User: The target is centromere protein S from saccharomyceta.

Target sequence: MDEEEDARERLKAALWFAVGKIVDEETMKKQRNATPQFIGALTDMVFTQIENVAKDLESFSSHAGRSTITTDDVLLLARRNEDLHNIIKQEVDQQKANKAKTRKGKQNQ

Starting binder: DPEVVRLANTAIQIQIIKLAIAYSNAKRKGDSKELEEEIESAEKNLRRVLKAAEDGDKDELREIIEELAESLVELIEADNN

The two are predicted to dock like this:
């Protein structure tokens, strides 16, 4: 079996369903109908974005000699988007701090 | 409101990154369970983003962003040894 093809098709199908459902809800509010072509084009755009991001992250991890994606890879991906980069970096730092404090900071006394 | 648009876009971008990681993991492991769970979560989160954006609710958008960033880091750490 081609596991990559199976994952790709599952993602496409789920995106088509979710995009179609959300678009139908929004167009009902405005008393319009979205065409299947519009829903398909939007789904293709979202899928392409997901696939391109995955390729970039895989390239970053592979370049570092790793088979798994890390937070450093994601921060590198977000390097040109200051808001995104800072939000992710803050969460990385916060979880690192929380992990340390959770083990030490609460005692039954 | 351009701040609402900015916050909504940030939330969507984090969700896209989470989906990309789950997709990469599914290809690597040959197991789509994590990807399917993430797709389900993504639909829920997109509905929250759209509702908050429609309402102009910046506080909800910031909360969604924080939750997404937290779960992104957890997703990455769950897969790293």
């Amino acid at each position: 079996m081609d596991e990559e093809e199976d994952a790709r098709e599952r993602l496409k199908a789920a995106l088509w369903f979710a995009v179609g459902k959300i678009v139908d809800e929004e167009t009902m509010k405005k008393q319009r109908n979205a065409t299947p072509q519009f829903i398909g084009a939007l789904t293709d755009m979202v899928f392409t974005q997901i696939e391109n991001v995955a390729k970039d992250l895989e390239s970053f991890s592979s370049h570092a000699g790793r088979s798994t994606i890390t937070t450093d890879d994601v921060l590198l991906l977000a390097r040109r988007n200051e808001d995104l980069h800072n939000i992710i970096k803050q969460e990385v730092d916060q979880q690192k701090a929380n992990k340390a404090k959770t083990r030490k900071g609460k005692q039954n006394q | 409101d351009p701040e609402v648009v900015r916050l909504a876009n940030t939330a969507i971008q984090i969700q896209i990154i989470k989906l990309a990681i789950a997709y990469s993991n599914a290809k690597r492991k040959g197991d789509s369970k994590e990807l399917e769970e993430e797709i389900e979560s993504a639909e829920k989160n997109l509905r929250r983003v759209l509702k908050a954006a429609e309402d102009g609710d910046k506080d909800e958008l910031r909360e969604i962003i924080e939750e997404l960033a937290e779960s992104l880091v957890e997703l990455i750490e769950a897969d790293n040894n």

Reply: All structures and binding outcomes here are computational predictions, not measurements.

User: What does Q13E+I39L do to the starting binder?

Reply: The pair is predicted to be neutral. On binder helix 1, E13 keeps glutamine's hydrogen bond to target N81 and also meets L84. On helix 2, L39 touches target L11 and A14, as isoleucine does, and adds L15. Losses elsewhere, including binder I21 against target L57, may offset these gains. The starting binder remains the parent, the design on which replacements are made.

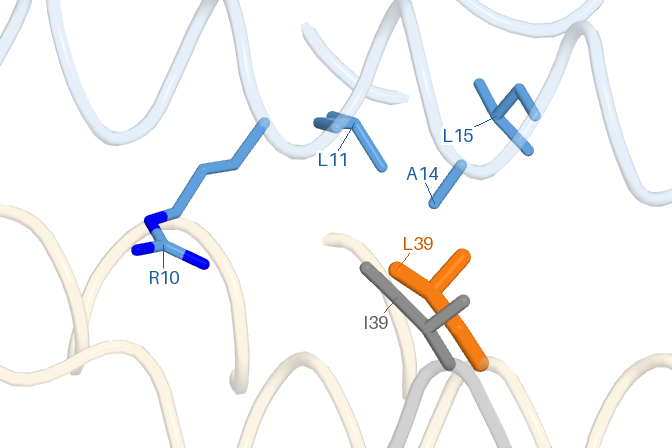
I39L is shown with the old side chain in gray, the new one in orange, and target R10, L11, A14 and L15 in blue. Dashes in these pictures mark polar contacts in a single prediction; the text counts only contacts that most of the models share.

User: What about S32H+I76Y?

Reply: This round is also predicted to be neutral. On helix 2, serine only grazes target A7 and R10, whereas histidine rests against both, reaches D6 and hydrogen bonds to the A7 backbone. On helix 3, Y76 trades packing against target T70 and T71 for a backbone hydrogen bond with T71, and binder N80 loses its hydrogen bonds to the target. The effects may cancel.

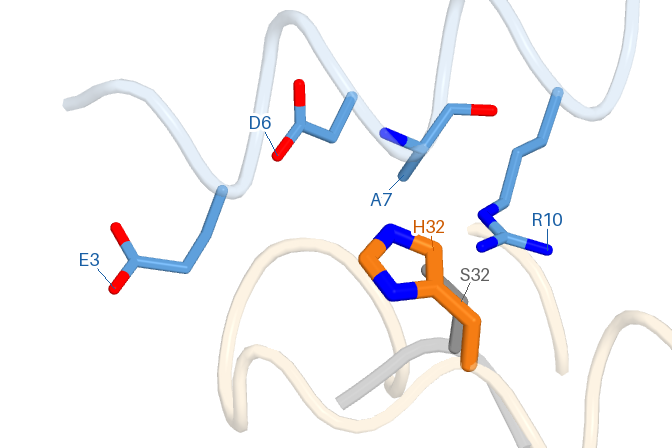
S32H is shown beside target E3, D6, A7 and R10.

User: And A69K+V73H?

Reply: The predicted effect is neutral, so the parent stays. Both sit on helix 3. The longer K69 adds target I87 to alanine's contact with E91, while H73 keeps target Q95 but gives up valine's contacts with E91 and V92.

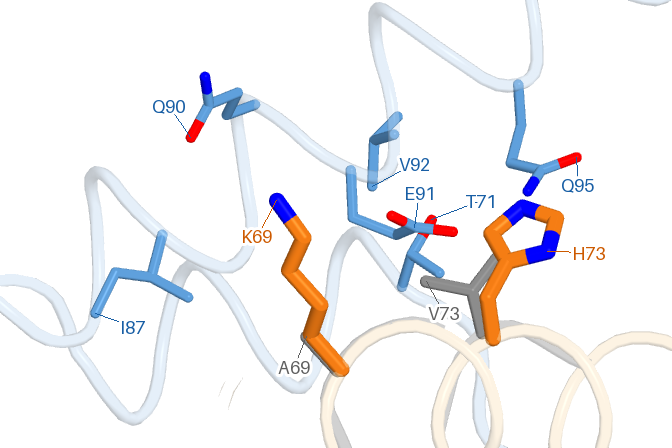
A69K and V73H appear with target I87, E91, V92 and Q95.

User: How does I39V+L50I fare?

Reply: It is predicted to be beneficial and becomes the parent. On helix 2, the smaller V39 shifts from target L11 and A14 to A14 and L15, while position 50 skims target I22 and E26 before and after. Valine may fit this hydrophobic patch more comfortably, but L39 also reaches L15 in a neutral round, and neither replacement is tested alone.

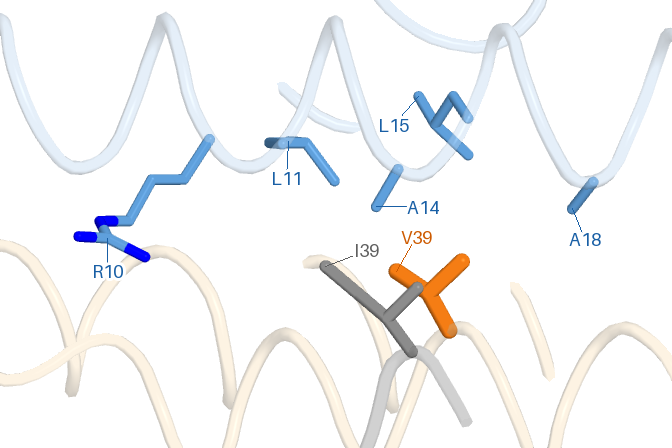
I39V is shown among target L11, A14, L15 and A18.

User: What happens with I16L+E54R?

Reply: The prediction is neutral, and neither is kept. On helix 1, L16 extends isoleucine's contact with target I50 to Q49 and V53. On helix 2, R54 forms a salt bridge with target E26 but lies near positive K29, reversing glutamate's situation. Either charge meets both attraction and repulsion here.

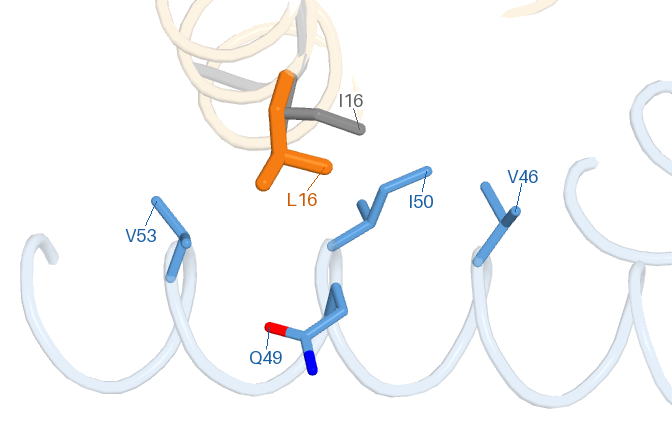
I16L appears with target V46, Q49, I50 and V53.

User: And I14M?

Reply: This replacement is predicted to be neutral. Methionine preserves the hydrophobic contact from helix 1 to target L84 and reaches I87, but binder I21 loses target I69, possibly offsetting the gain.

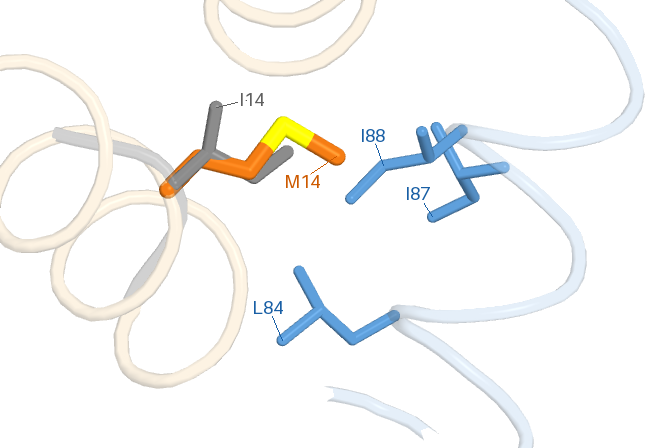
I14M is shown near target L84, I87 and I88.

User: What does R28H+E74T do?

Reply: Together they are predicted to be neutral. Late in helix 1, arginine only brushes target loop residues S67 and T68, while histidine hydrogen bonds to target E58. Binder I21 again loses target I69. On helix 3, position 74 stays marginally in touch with target Q95.

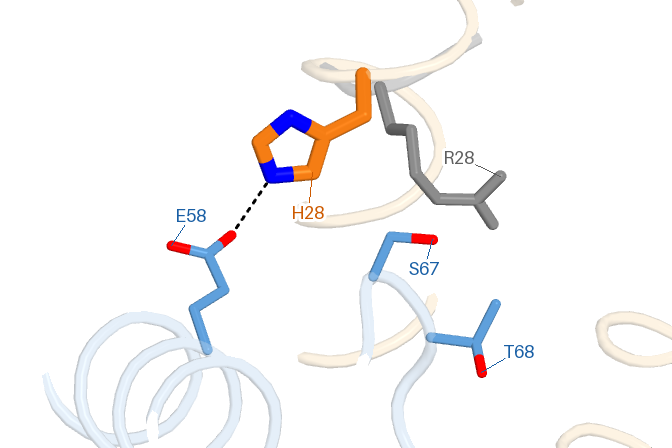
R28H appears with target E58, S67 and T68.

User: How about E70K?

Reply: A neutral result is predicted. Lysine on helix 3 still lies against target E91 and removes the pairing of negative charges, but the backbone hydrogen bond to target Q95 disappears. That may be an even trade.

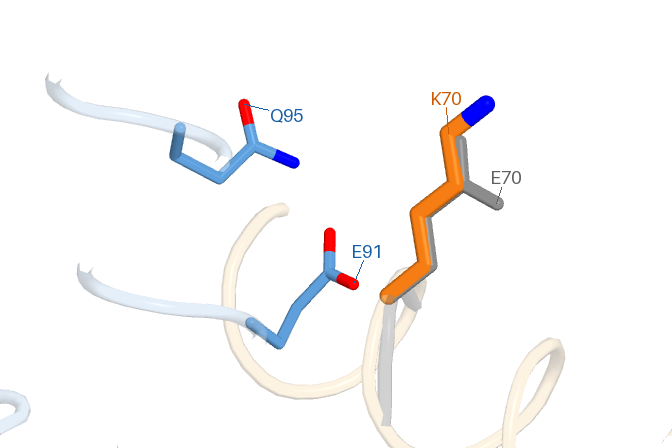
E70K is shown with target E91 and Q95.

User: And L19M+S32K?

Reply: This pair is predicted to be neutral. On helix 1, methionine meets target I50 just as leucine does. S32 touches target R10 in this parent, and lysine adds packing against D6 and A7 and salt bridges to E3 and D6. The charges are complementary, so the contacts do not explain the lack of benefit.

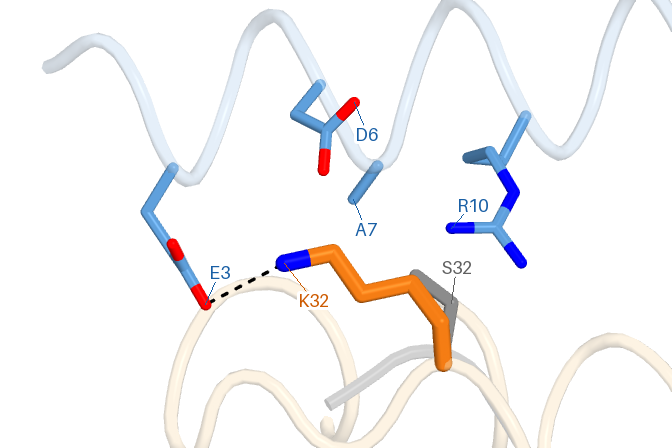
S32K appears beside target E3, D6, A7 and R10.

User: What does E74T do alone?

Reply: It is predicted to be neutral. Both side chains hardly reach target Q95, suggesting that this position is peripheral.

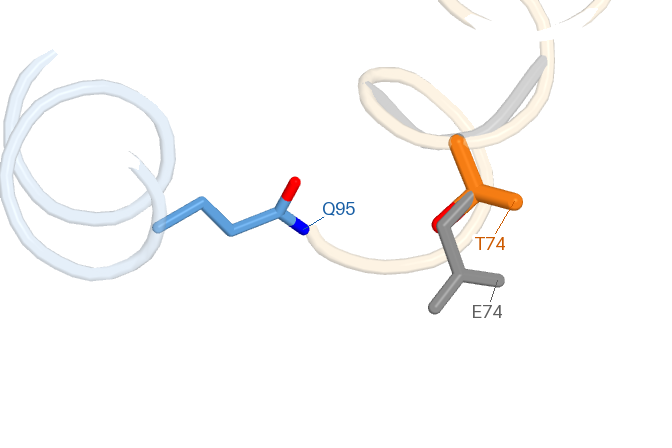
E74T is shown with target Q95.

User: What about A26V?

Reply: It is predicted to be deleterious, so the parent stays. Alanine on helix 1 only grazes target A7, while valine sits against it. Other contacts appear, but binder Y23 loses target I50. The branched side chain may disturb how the helices meet, and valine also generally favors helices less than alanine.

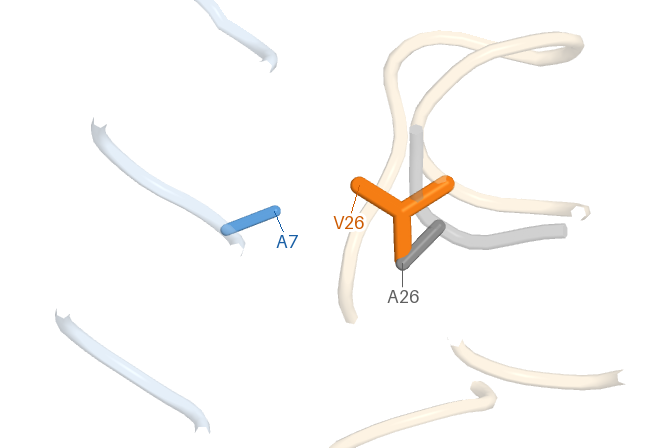
A26V appears next to target A7.

User: How does A20F+K27R fare?

Reply: The pair is predicted to be strongly deleterious and is dropped. On helix 1, A20 nestles against target V53 and A54. Phenylalanine also reaches L57, E58 and I69, but binder L19 and Y23 lose target I50, as though the ring wedges the helices apart. R27 keeps target E4 but loses lysine's salt bridge to E58. Either replacement could be responsible.

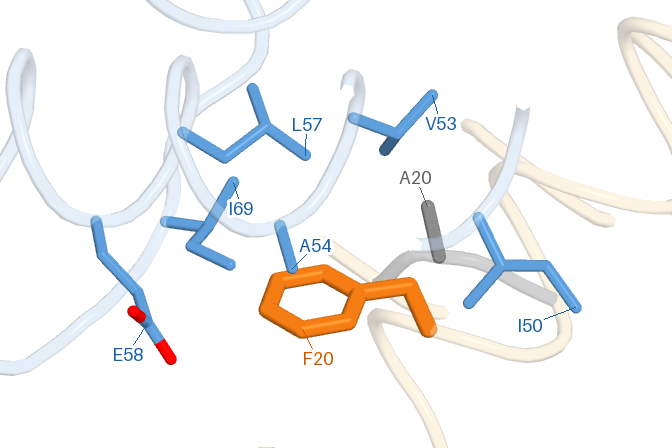
A20F is shown among target I50, V53, A54, L57, E58 and I69.

User: And R6Y+G30K?

Reply: The predicted outcome is neutral. On helix 1, tyrosine exchanges arginine's salt bridge with target D83 for a hydrogen bond and packing, perhaps of similar value. In the binder's loop, K30 rests against target E3, which glycine scarcely reaches.

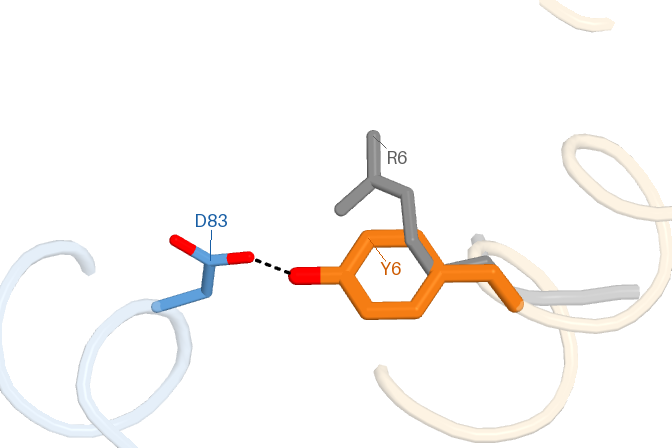
R6Y appears with target D83.

User: What happens with A20Q+L72P?

Reply: This round is predicted to be strongly deleterious, and the parent stands. There, A20 meets target V53 and A54, and L72 meets target I88. The variant cannot be placed reliably, so its contacts are unknown. Glutamine may be too large and polar for its site, and proline may disrupt helix 3, but their effects cannot be separated.

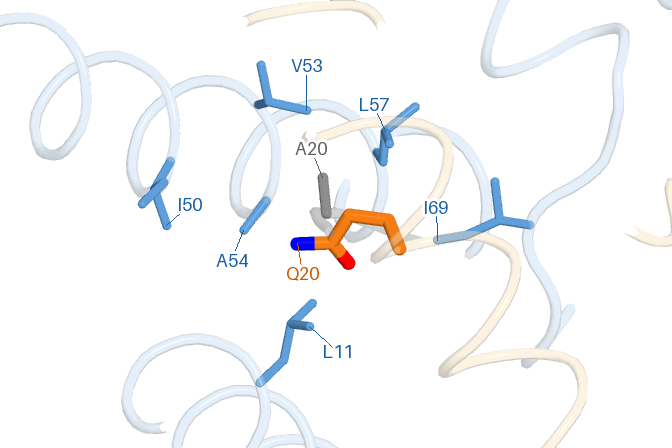
A20Q is shown with target I50, V53, A54 and L57.

User: How about E36I?

Reply: This replacement is predicted to be beneficial and joins the parent. On helix 2, glutamate's salt bridge with target R10 gives way to isoleucine packing against the same residue. Arginine has a nonpolar stem, and covering it may be worth more than a salt bridge that competes with water.

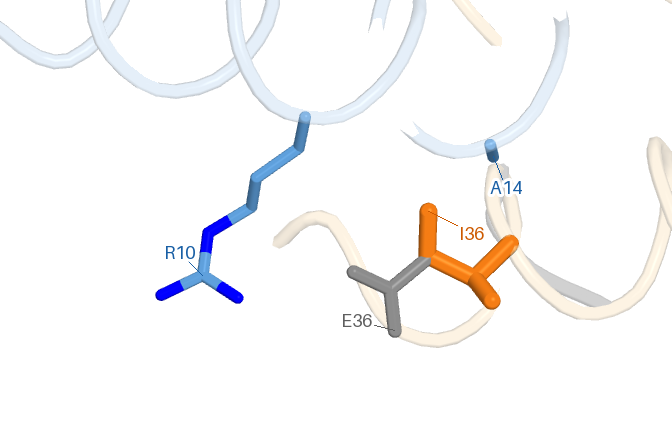
E36I appears beside target R10 and A14.

User: And D79N?

Reply: It is predicted to be neutral and is not kept. Near the end of helix 3, both residues only brush target T68, so the charge probably matters little.

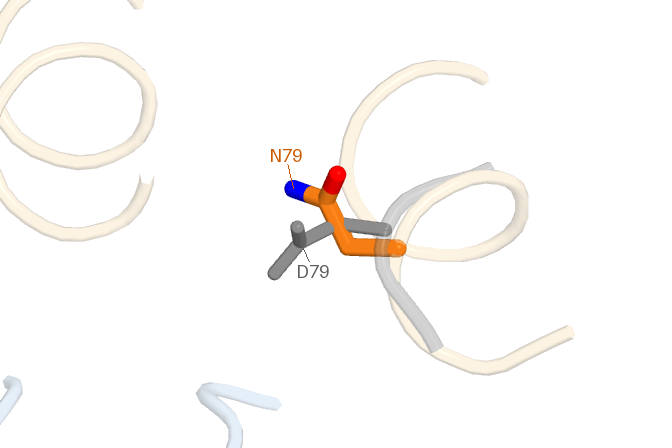
D79N is shown with no target residue close enough to draw.

User: Which design is best overall?

Reply: The parent carrying E36I+I39V+L50I, which is predicted to bind better than the starting binder and has a confidently modelled interface.

Final binder: DPEVVRLANTAIQIQIIKLAIAYSNAKRKGDSKELIEEVESAEKNLRRVIKAAEDGDKDELREIIEELAESLVELIEADNN

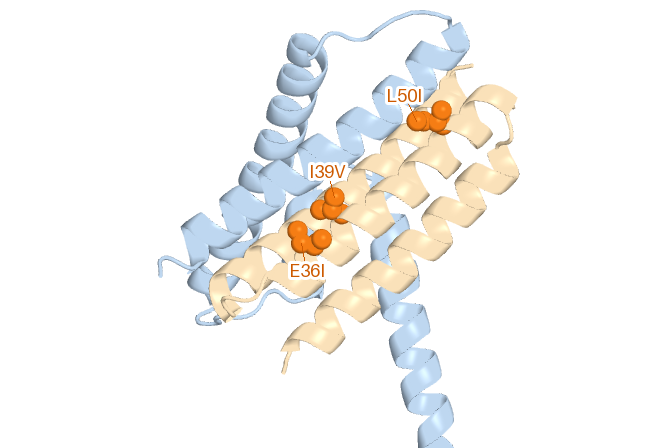
The whole final complex shows the target in pale blue, the binder in pale orange, and side chains that differ from the start as orange spheres.

User: What does this target want from a binder?

Reply: The predictions favor a closely fitted hydrophobic face across three helices. On helix 1, binder I16, L19, A20 and Y23 surround target I50, while I14, I17 and I21 cover target L84, V74, L77 and I69. On helix 2, they favor isoleucine at 36 against target R10, and V39 against target A14 and L15 in combination with binder I50. On helix 3, aliphatic I65, L72 and I76 meet target I87, I88, T70 and T71.

Polar partners complete the modelled interface: binder S24 and K27 with target E58, binder E43 with target K21, and binder R47 with target E25. Many of these positions, polar and hydrophobic, are never varied, so their importance is inferred.

The predictions favor keeping alanine at binder position 26. From paired replacements only, they also favor a small residue at 20, lysine at 27 and no proline at 72. Extra contacts or matched charges at the edges, as at binder positions 32 and 70, do not reliably improve predicted binding.